Mutating a nanobody against a Myxococcales transporter

The target was a protein annotated as a transporter from a Myxococcales bacterium, and the sequence used may represent one domain of it. The binding site was a patch of helices and adjoining loops, with a small contribution from a strand.

Target sequence: MNAHRELNELLAKLKPQLLDGPFVFCTLDEQAMPAASNLQPRASVMEPEGLSVVLTEAQARDLGLPYEGVFRCITLTVQSSLEAVGLTAAVATALADDGIAANVIAGRHHDHLLVPQAQASEAMQTLRRLSASVR

Starting nanobody (VHH) sequence: EVQLVESGGGLVQPGGSLRLSCAASGFDLSKVFMSWVRQAPGKGLEWVSYILAEYGIINYADSVKGRFTISRDNSKNTLYLQMNSLRAEDTASYYCARGMSTSNYFGVWGQGTLVTVSS

Predicted complex (target, then binder):
């Protein structure tokens, strides 16, 4: 079996879903990291500058956390293994070809995309065309 | 309407102490990051301290750690900065602000209170 066929099967089942609510990226320094336990961030990643968290815009505003840019989250509901090759690249390439920045977060079961809020509808259309193109 | 009013500044000798106050109205200061920032004459803003009281979170800039204490009184919705062992380099206008850093995205600041440390 070739990897091209397996990739096309994943793309055919992509089923992107636009989540409610705008999201933002914030940083919590070392002293502020305990707040993360009660915020239930969409994602968190430890970096040298502190804990990067993805929060709803409302959470960030309510706490007075600074952020730049506002994003929407698209979940790719197709399930793929963490060892799958090509899915993330195909999705990111399709979005880049349409001039859309994609911030990809790999979960245990699904990939999630954070795209600029102003481009969220366009991103959904791009992903649907990509999925349709392999059928 | 949201307001922050600082008070308590003045002239103090090196090694002295001052307590600054920041009265908040229009919001509950215990539920948001609150900061003290300062601006020395002719210089940019310098973050001093922040508090998120609901979570018991407090932090200080290295330059003031051990000498300054941030606190609050929820019954008065007031933020405090106790400044001990003052040095000439602490001379600045001190502002309280809503938010975690000098980058106050929501733009809520007080008018400032001047602290002069001089012999």
């Amino acid at each position: 079996m070739n990897a091209h066929r397996e990739l096309n099967e994943l793309l055919a089942k992509l089923k992107p879903q636009l989540l409610d609510g705008p999201f933002v990226f914030c940083t919590l320094d070392e002293q502020a990291m305990p707040a993360a336990s009660n915020l239930q961030p969409r994602a968190s990643v430890m970096e040298p500058e502190g804990l990067s968290v993805v929060l709803t815009e409302a959470q960030a505003r309510d706490l007075g956390l600074p952020y730049e840019g506002v994003f929407r989250c698209i979940t790719l509901t197709v399930q793929s293994s963490l060892e799958a090759v090509g899915l993330t690249a195909a999705v990111a390439t399709a979005l880049a070809d349409d001039g859309i920045a994609a911030n990809v977060i790999a979960g245990r079961h699904h990939d999630h995309l954070l795209v600029p809020q102003a481009q969220a509808s366009e991103a959904m259309q791009t992903l649907r065309r990509l999925s349709a193109s392999v059928r | 309407e949201v307001q922050l009013v600082e008070s308590g500044g003045g002239l103090v000798q090196p090694g002295g102490s001052l307590r600054l106050s920041c009265a908040a109205s229009g919001f509950d200061l215990s539920k948001v990051f609150m900061s003290w920032v300062r601006q020395a004459p002719g210089k940019g803003l310098e973050w001093v301290s922040y508090i998120l009281a609901e979570y018991g979170i407090i932090n200080y800039a290295d330059s003031v750690k051990g000498r300054f204490t941030i606190s609050r009184d929820n019954s008065k919705n007031t933020l405090y900065l106790q400044m001990n062992s003052l040095r000439a380099e602490d001379t600045a206008s001190y502002y309280c602000a809503r938010g975690m850093s000098t980058s106050n995205y929501f733009g809520v600041w007080g008018q400032g209170t001047l602290v002069t440390v001089s012999s």

All structures and binding outcomes described here were predicted by computation, and none was measured. Residues are numbered sequentially along each chain, without an antibody numbering scheme.

The site comprised two stretches of the target, Thr27 to Leu39 and Arg61 to Pro66. In the starting model, the binder's Val32 and Phe33 (CDR1) and Leu52 (CDR2) gathered around target Leu63. Its Tyr50, Tyr55, Ile57 and Asn59 (CDR2) lay along the first stretch, and its Met100 (CDR3) met the loop after target Leu63. Each variant was made from the running best, initially this starting design, and compared with it.

Scoring p.Leu52Val/p.Met100Arg suggested much poorer binding to the target. Binder Leu52 had rested against target Leu63, while Met100 had touched target Leu65 and formed a backbone hydrogen bond with target Gly64. The variant could not be placed reliably. Shortening one nonpolar side chain or putting a charge in place of the other could each have been responsible.

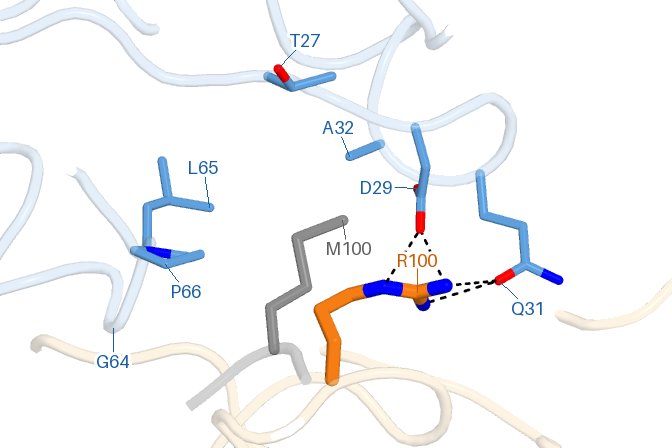
The p.Met100Arg mutation, with the old side chain in gray, the new one in orange, and target residues including Asp29, Gly64 and Leu65 in blue. Only one of the repeated predictions is pictured each time, with dashes for its possible hydrogen bonds; the text counts only contacts that most of the models share.

The pair p.Phe33Trp/p.Leu52Tyr was predicted to weaken binding greatly. Binder Phe33 had fitted against target Ala32, Leu63 and Leu65, with Leu52 also meeting target Leu63. No dependable binding arrangement emerged afterwards. Two larger side chains may have crowded this hydrophobic patch, although their effects could not be separated.

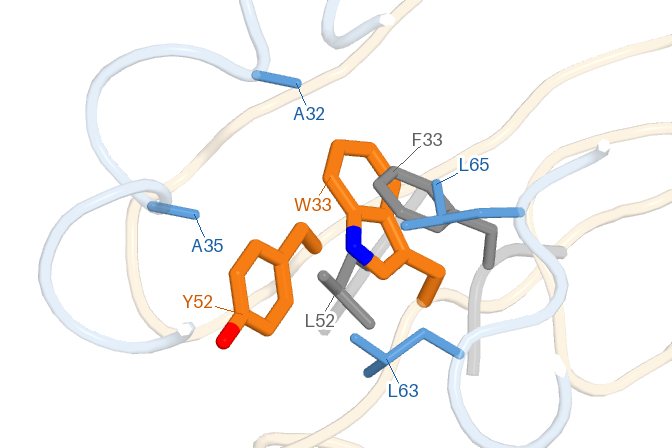
The p.Phe33Trp/p.Leu52Tyr mutations beside target Ala32, Ala35, Leu63 and Leu65.

The binder bearing p.Ser103Asp outperformed the running best in the predictions and took its place. This CDR3 residue only grazed target Pro66, whether as serine or as aspartate. The contacts therefore did not explain why the added negative charge was favored.

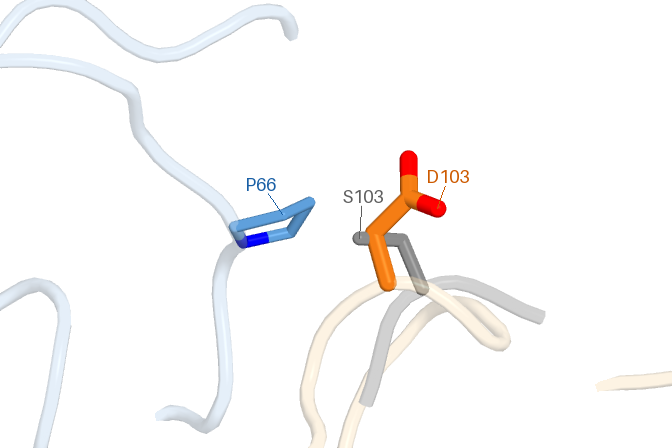
The p.Ser103Asp mutation beside target Pro66.

For p.Phe33Tyr/p.Tyr55Phe, the prediction was a probable large impairment. A hydroxyl was added to the ring that had contacted target Ala32, Leu63 and Leu65, and removed from the ring that had contacted target Ala35 and Asn38. The resulting complex was too uncertain to interpret. Burying a hydroxyl without a partner is costly, which made binder position 33 a suspect, but this pair alone could not settle the matter.

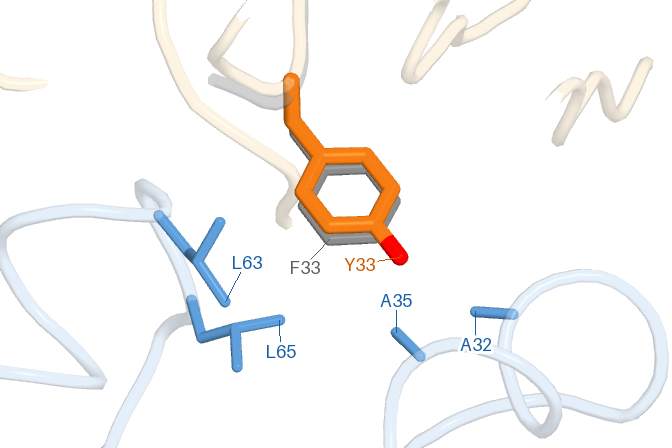
The p.Phe33Tyr mutation, superimposed on the earlier design's pose, near target Ala32, Leu63 and Leu65.

Following p.Val32His/p.Asp103Phe, the modelled complex was far less stable. Binder Val32 had leaned on target Leu63, and Asp103 had brushed target Pro66, but neither replacement could be located with confidence. A larger, more polar histidine may have fitted poorly beside the leucine, and the variant also gave up the previously favored aspartate.

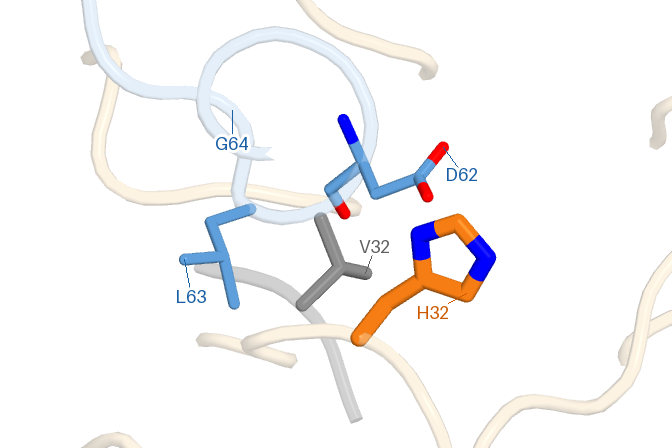
The p.Val32His mutation beside target Asp62, Leu63 and Gly64.

Modelling p.Met100Tyr/p.Tyr105Ser suggested better binding, and both mutations were carried forward. Like the methionine, binder Tyr100 touched target Leu65 and made the backbone hydrogen bond with target Gly64. It also lay against target Asp29 and hydrogen-bonded to that residue's side chain and backbone. Elsewhere, binder Tyr50 gained a hydrogen bond to the backbone of target Ala32. Position 105 in CDR3 had no persistent contact before or after. The ring and hydroxyl of Tyr100 thus offered the likelier explanation, although the mutation was not tested alone.

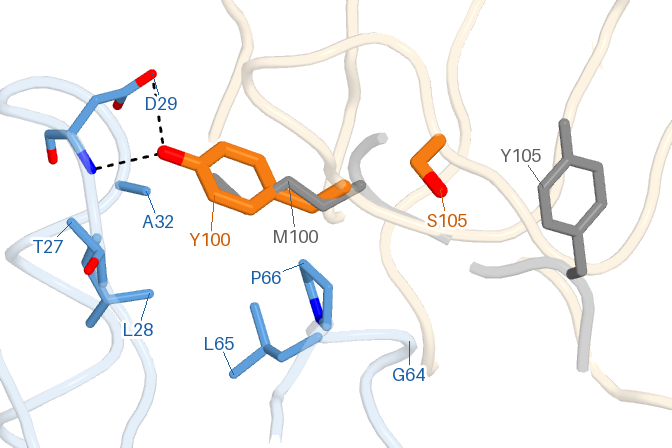
The p.Met100Tyr/p.Tyr105Ser mutations, with target residues including Asp29, Ala32, Gly64 and Leu65.

The mutation p.Val32Ala weakened predicted binding. Alanine still reached target Leu63, but contacts shifted elsewhere. Binder Tyr100 lost its hydrogen bond to the side chain of target Asp29 and gained one to the backbone of target Thr27. Binder Tyr50 lost its bond to target Ala32, and Tyr55 lost contact with target Ala35. Removing two methyl groups may have changed how the whole nanobody sat.

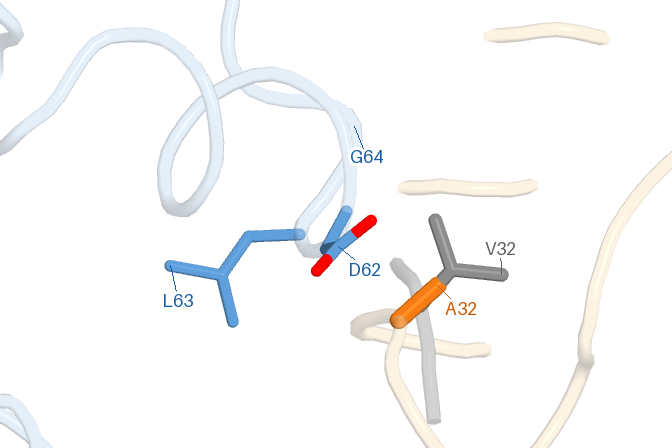
The p.Val32Ala mutation beside target Asp62, Leu63 and Gly64.

The binder bearing p.Tyr55Asp fell far short of the running best in the predictions. The tyrosine had lain against target Ala35 and Asn38, and with aspartate no convincing pose was found. A short, charged side chain probably could not cover this helical surface as the ring had.

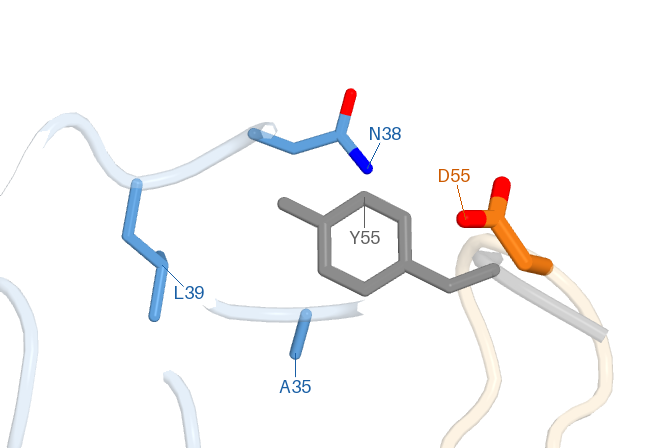
The p.Tyr55Asp mutation, superimposed on the earlier design's pose, near target Ala35, Asn38 and Leu39.

For p.Tyr50Leu/p.Asn104Gly, computation indicated a probable improvement, and this variant became the running best. Binder Tyr50 had hydrogen-bonded to target Asp29 and the backbone of target Ala32, whereas Leu50 rested against target Gln31. That glutamine also gained a contact with the binder's framework Trp47 and, through its backbone, a hydrogen bond with binder Asn59. Binder Tyr55 now reached target Leu39. In exchange, binder Ile57 left target Ala32, and Tyr100 lost its contact with target Leu65 and its bond to the backbone of target Asp29. The smaller leucine may have allowed a closer fit around target Gln31. Position 104 in CDR3 made no lasting contact in either form, but an effect of glycine on loop shape could not be excluded.

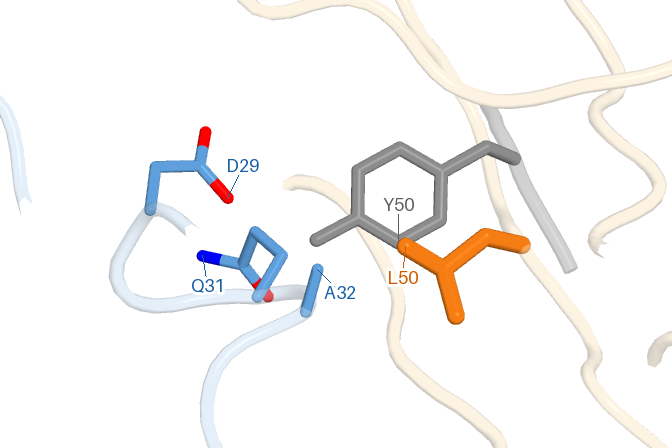
The p.Tyr50Leu mutation beside target Asp29, Gln31 and Ala32.

Following p.Val32Thr/p.Tyr55Arg, the complex was predicted to be less stable. Binder Thr32 kept the contact with target Leu63 and added hydrogen bonds to the backbone of target Asp62 and Leu63. Binder Arg55 still met target Asn38 but no longer Leu39. The lost hydrophobic contact may have outweighed the new hydrogen bonds, which often merely replace bonds to water.

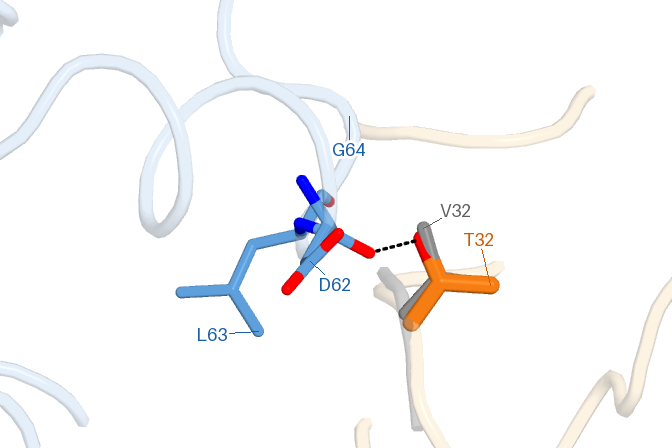
The p.Val32Thr mutation beside target Asp62, Leu63 and Gly64.

Scoring p.Tyr100Leu suggested much poorer binding. Binder Tyr100 had contacted target Asp29 and Ala32, with hydrogen bonds to the aspartate and to the backbone of target Gly64. The leucine variant gave no trustworthy pose. Its branched, nonpolar side chain could neither bond to the carboxylate nor match the reach of tyrosine, which plausibly explained the loss.

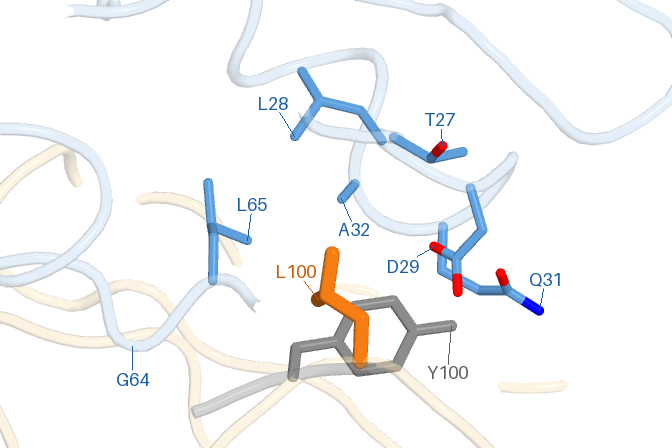
The p.Tyr100Leu mutation among target residues including Asp29, Ala32, Gly64 and Leu65.

The mutation p.Tyr55Lys greatly weakened predicted binding. Like arginine, lysine retained contact with target Asn38 and lost target Leu39. Because this mutation stood alone, it gave firmer grounds to infer that a flexible, charged chain was a poor substitute for the ring.

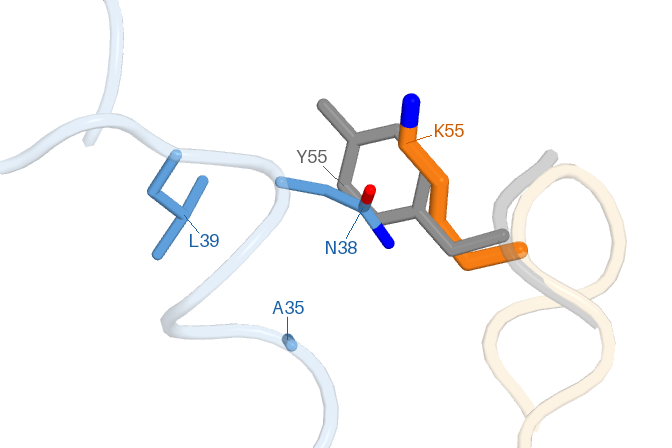
The p.Tyr55Lys mutation beside target Ala35, Asn38 and Leu39.

The binder bearing p.Phe33Val was predicted to underperform the running best by a wide margin. Phe33 had bridged target Ala32, Leu63 and Leu65 while its backbone bonded to that of target Leu63. With valine, the binder had no well-defined placement. Although hydrophobic, valine was probably too small to span both stretches of the site.

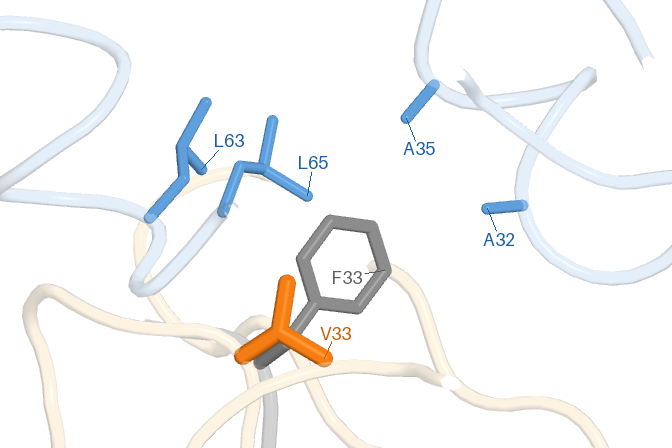
The p.Phe33Val mutation beside target Ala32, Ala35, Leu63 and Leu65.

For p.Leu50Phe/p.Tyr55Phe, the computed result was a probable wash, and the running best was retained. Binder Phe50 kept the contact with target Gln31 and added target Ala32, while Phe55 kept target Asn38 and lost target Leu39. Either both mutations mattered little or their effects cancelled.

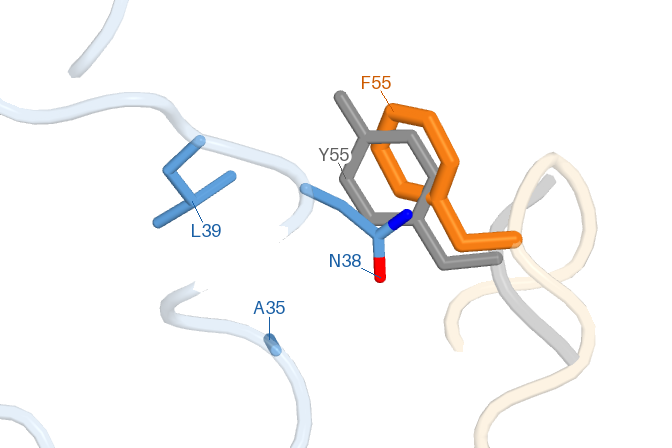
The p.Tyr55Phe mutation of the paired variant beside target Ala35, Asn38 and Leu39.

Following p.Tyr55Phe alone, the modelled complex was about equally stable, and the mutation was not adopted. Phenylalanine preserved the contacts with target Asn38 and Leu39 and also touched target Ala35, so the hydroxyl appeared dispensable. This implied that p.Leu50Phe had been roughly neutral too. It also pointed to p.Phe33Tyr as the damaging member of its earlier pair, although that pair had been made in a different background.

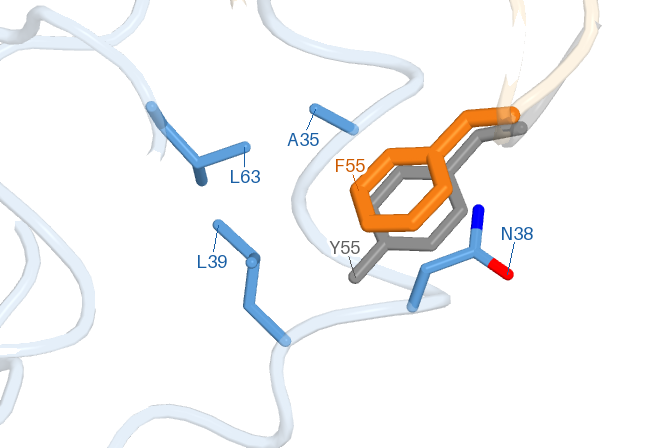
The single p.Tyr55Phe mutation beside target Ala35, Asn38, Leu39 and Leu63.

The mutation p.Phe33Leu was predicted to weaken binding sharply. Phenylalanine had contacted target Ala32, Leu63 and Leu65, but leucine yielded no reliable complex. Since a larger aliphatic residue also failed to replace it, the flat shape of the ring probably mattered as well as its hydrophobicity.

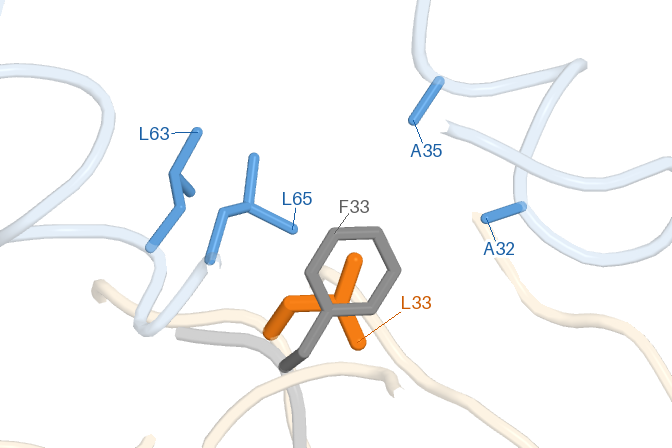
The p.Phe33Leu mutation beside target Ala32, Ala35, Leu63 and Leu65.

The binder bearing p.Val32Met underperformed the running best in the predictions. Methionine kept the contact with target Leu63 and extended to target Asp62, but binder Arg98 in CDR3 lost its hydrogen bond to the backbone of target Arg61. The longer side chain may have gained its extra contact by disturbing a neighboring one.

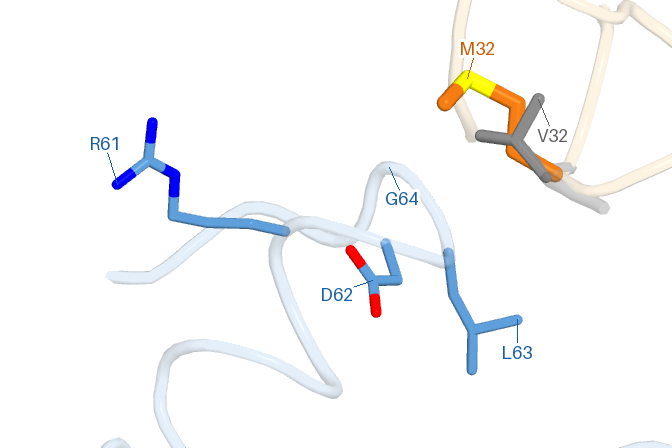
The p.Val32Met mutation beside target Arg61, Asp62, Leu63 and Gly64.

The best design overall carried p.Tyr50Leu/p.Met100Tyr/p.Ser103Asp/p.Asn104Gly/p.Tyr105Ser. It was predicted to bind far better than the starting nanobody, with moderate confidence in the modelled interface.

Final nanobody sequence: EVQLVESGGGLVQPGGSLRLSCAASGFDLSKVFMSWVRQAPGKGLEWVSLILAEYGIINYADSVKGRFTISRDNSKNTLYLQMNSLRAEDTASYYCARGYSTDGSFGVWGQGTLVTVSS

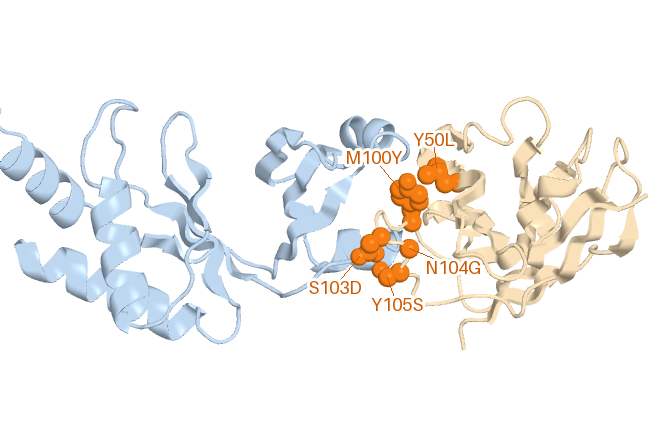
The whole final complex, with the target in pale blue, the binder in pale orange, and the side chains that differ from the start as orange spheres.

Against this target, the predictions favored a closely fitted hydrophobic cluster around target Leu63, made of binder Val32, Phe33 and Leu52. Every variant lacking Phe33 fared far worse. Valine at binder position 32 was preferred to both smaller alanine and longer methionine, while the evidence for Leu52 came only from paired mutations.

Around that cluster, the predictions favored tyrosine at binder position 100 to bond with target Asp29, and tyrosine or phenylalanine at position 55 to cover target Asn38 and Leu39. Leucine, or apparently phenylalanine, suited position 50, where it joined binder Trp47 and Asn59 around target Gln31. Binder Asp103 was favored without an evident structural reason, and Gly104 and Ser105 accompanied improvements without being isolated. The changes to avoid were replacing the ring at binder position 33 or 100 with an aliphatic chain, placing a charge at position 55, and altering the size of the side chains around target Leu63.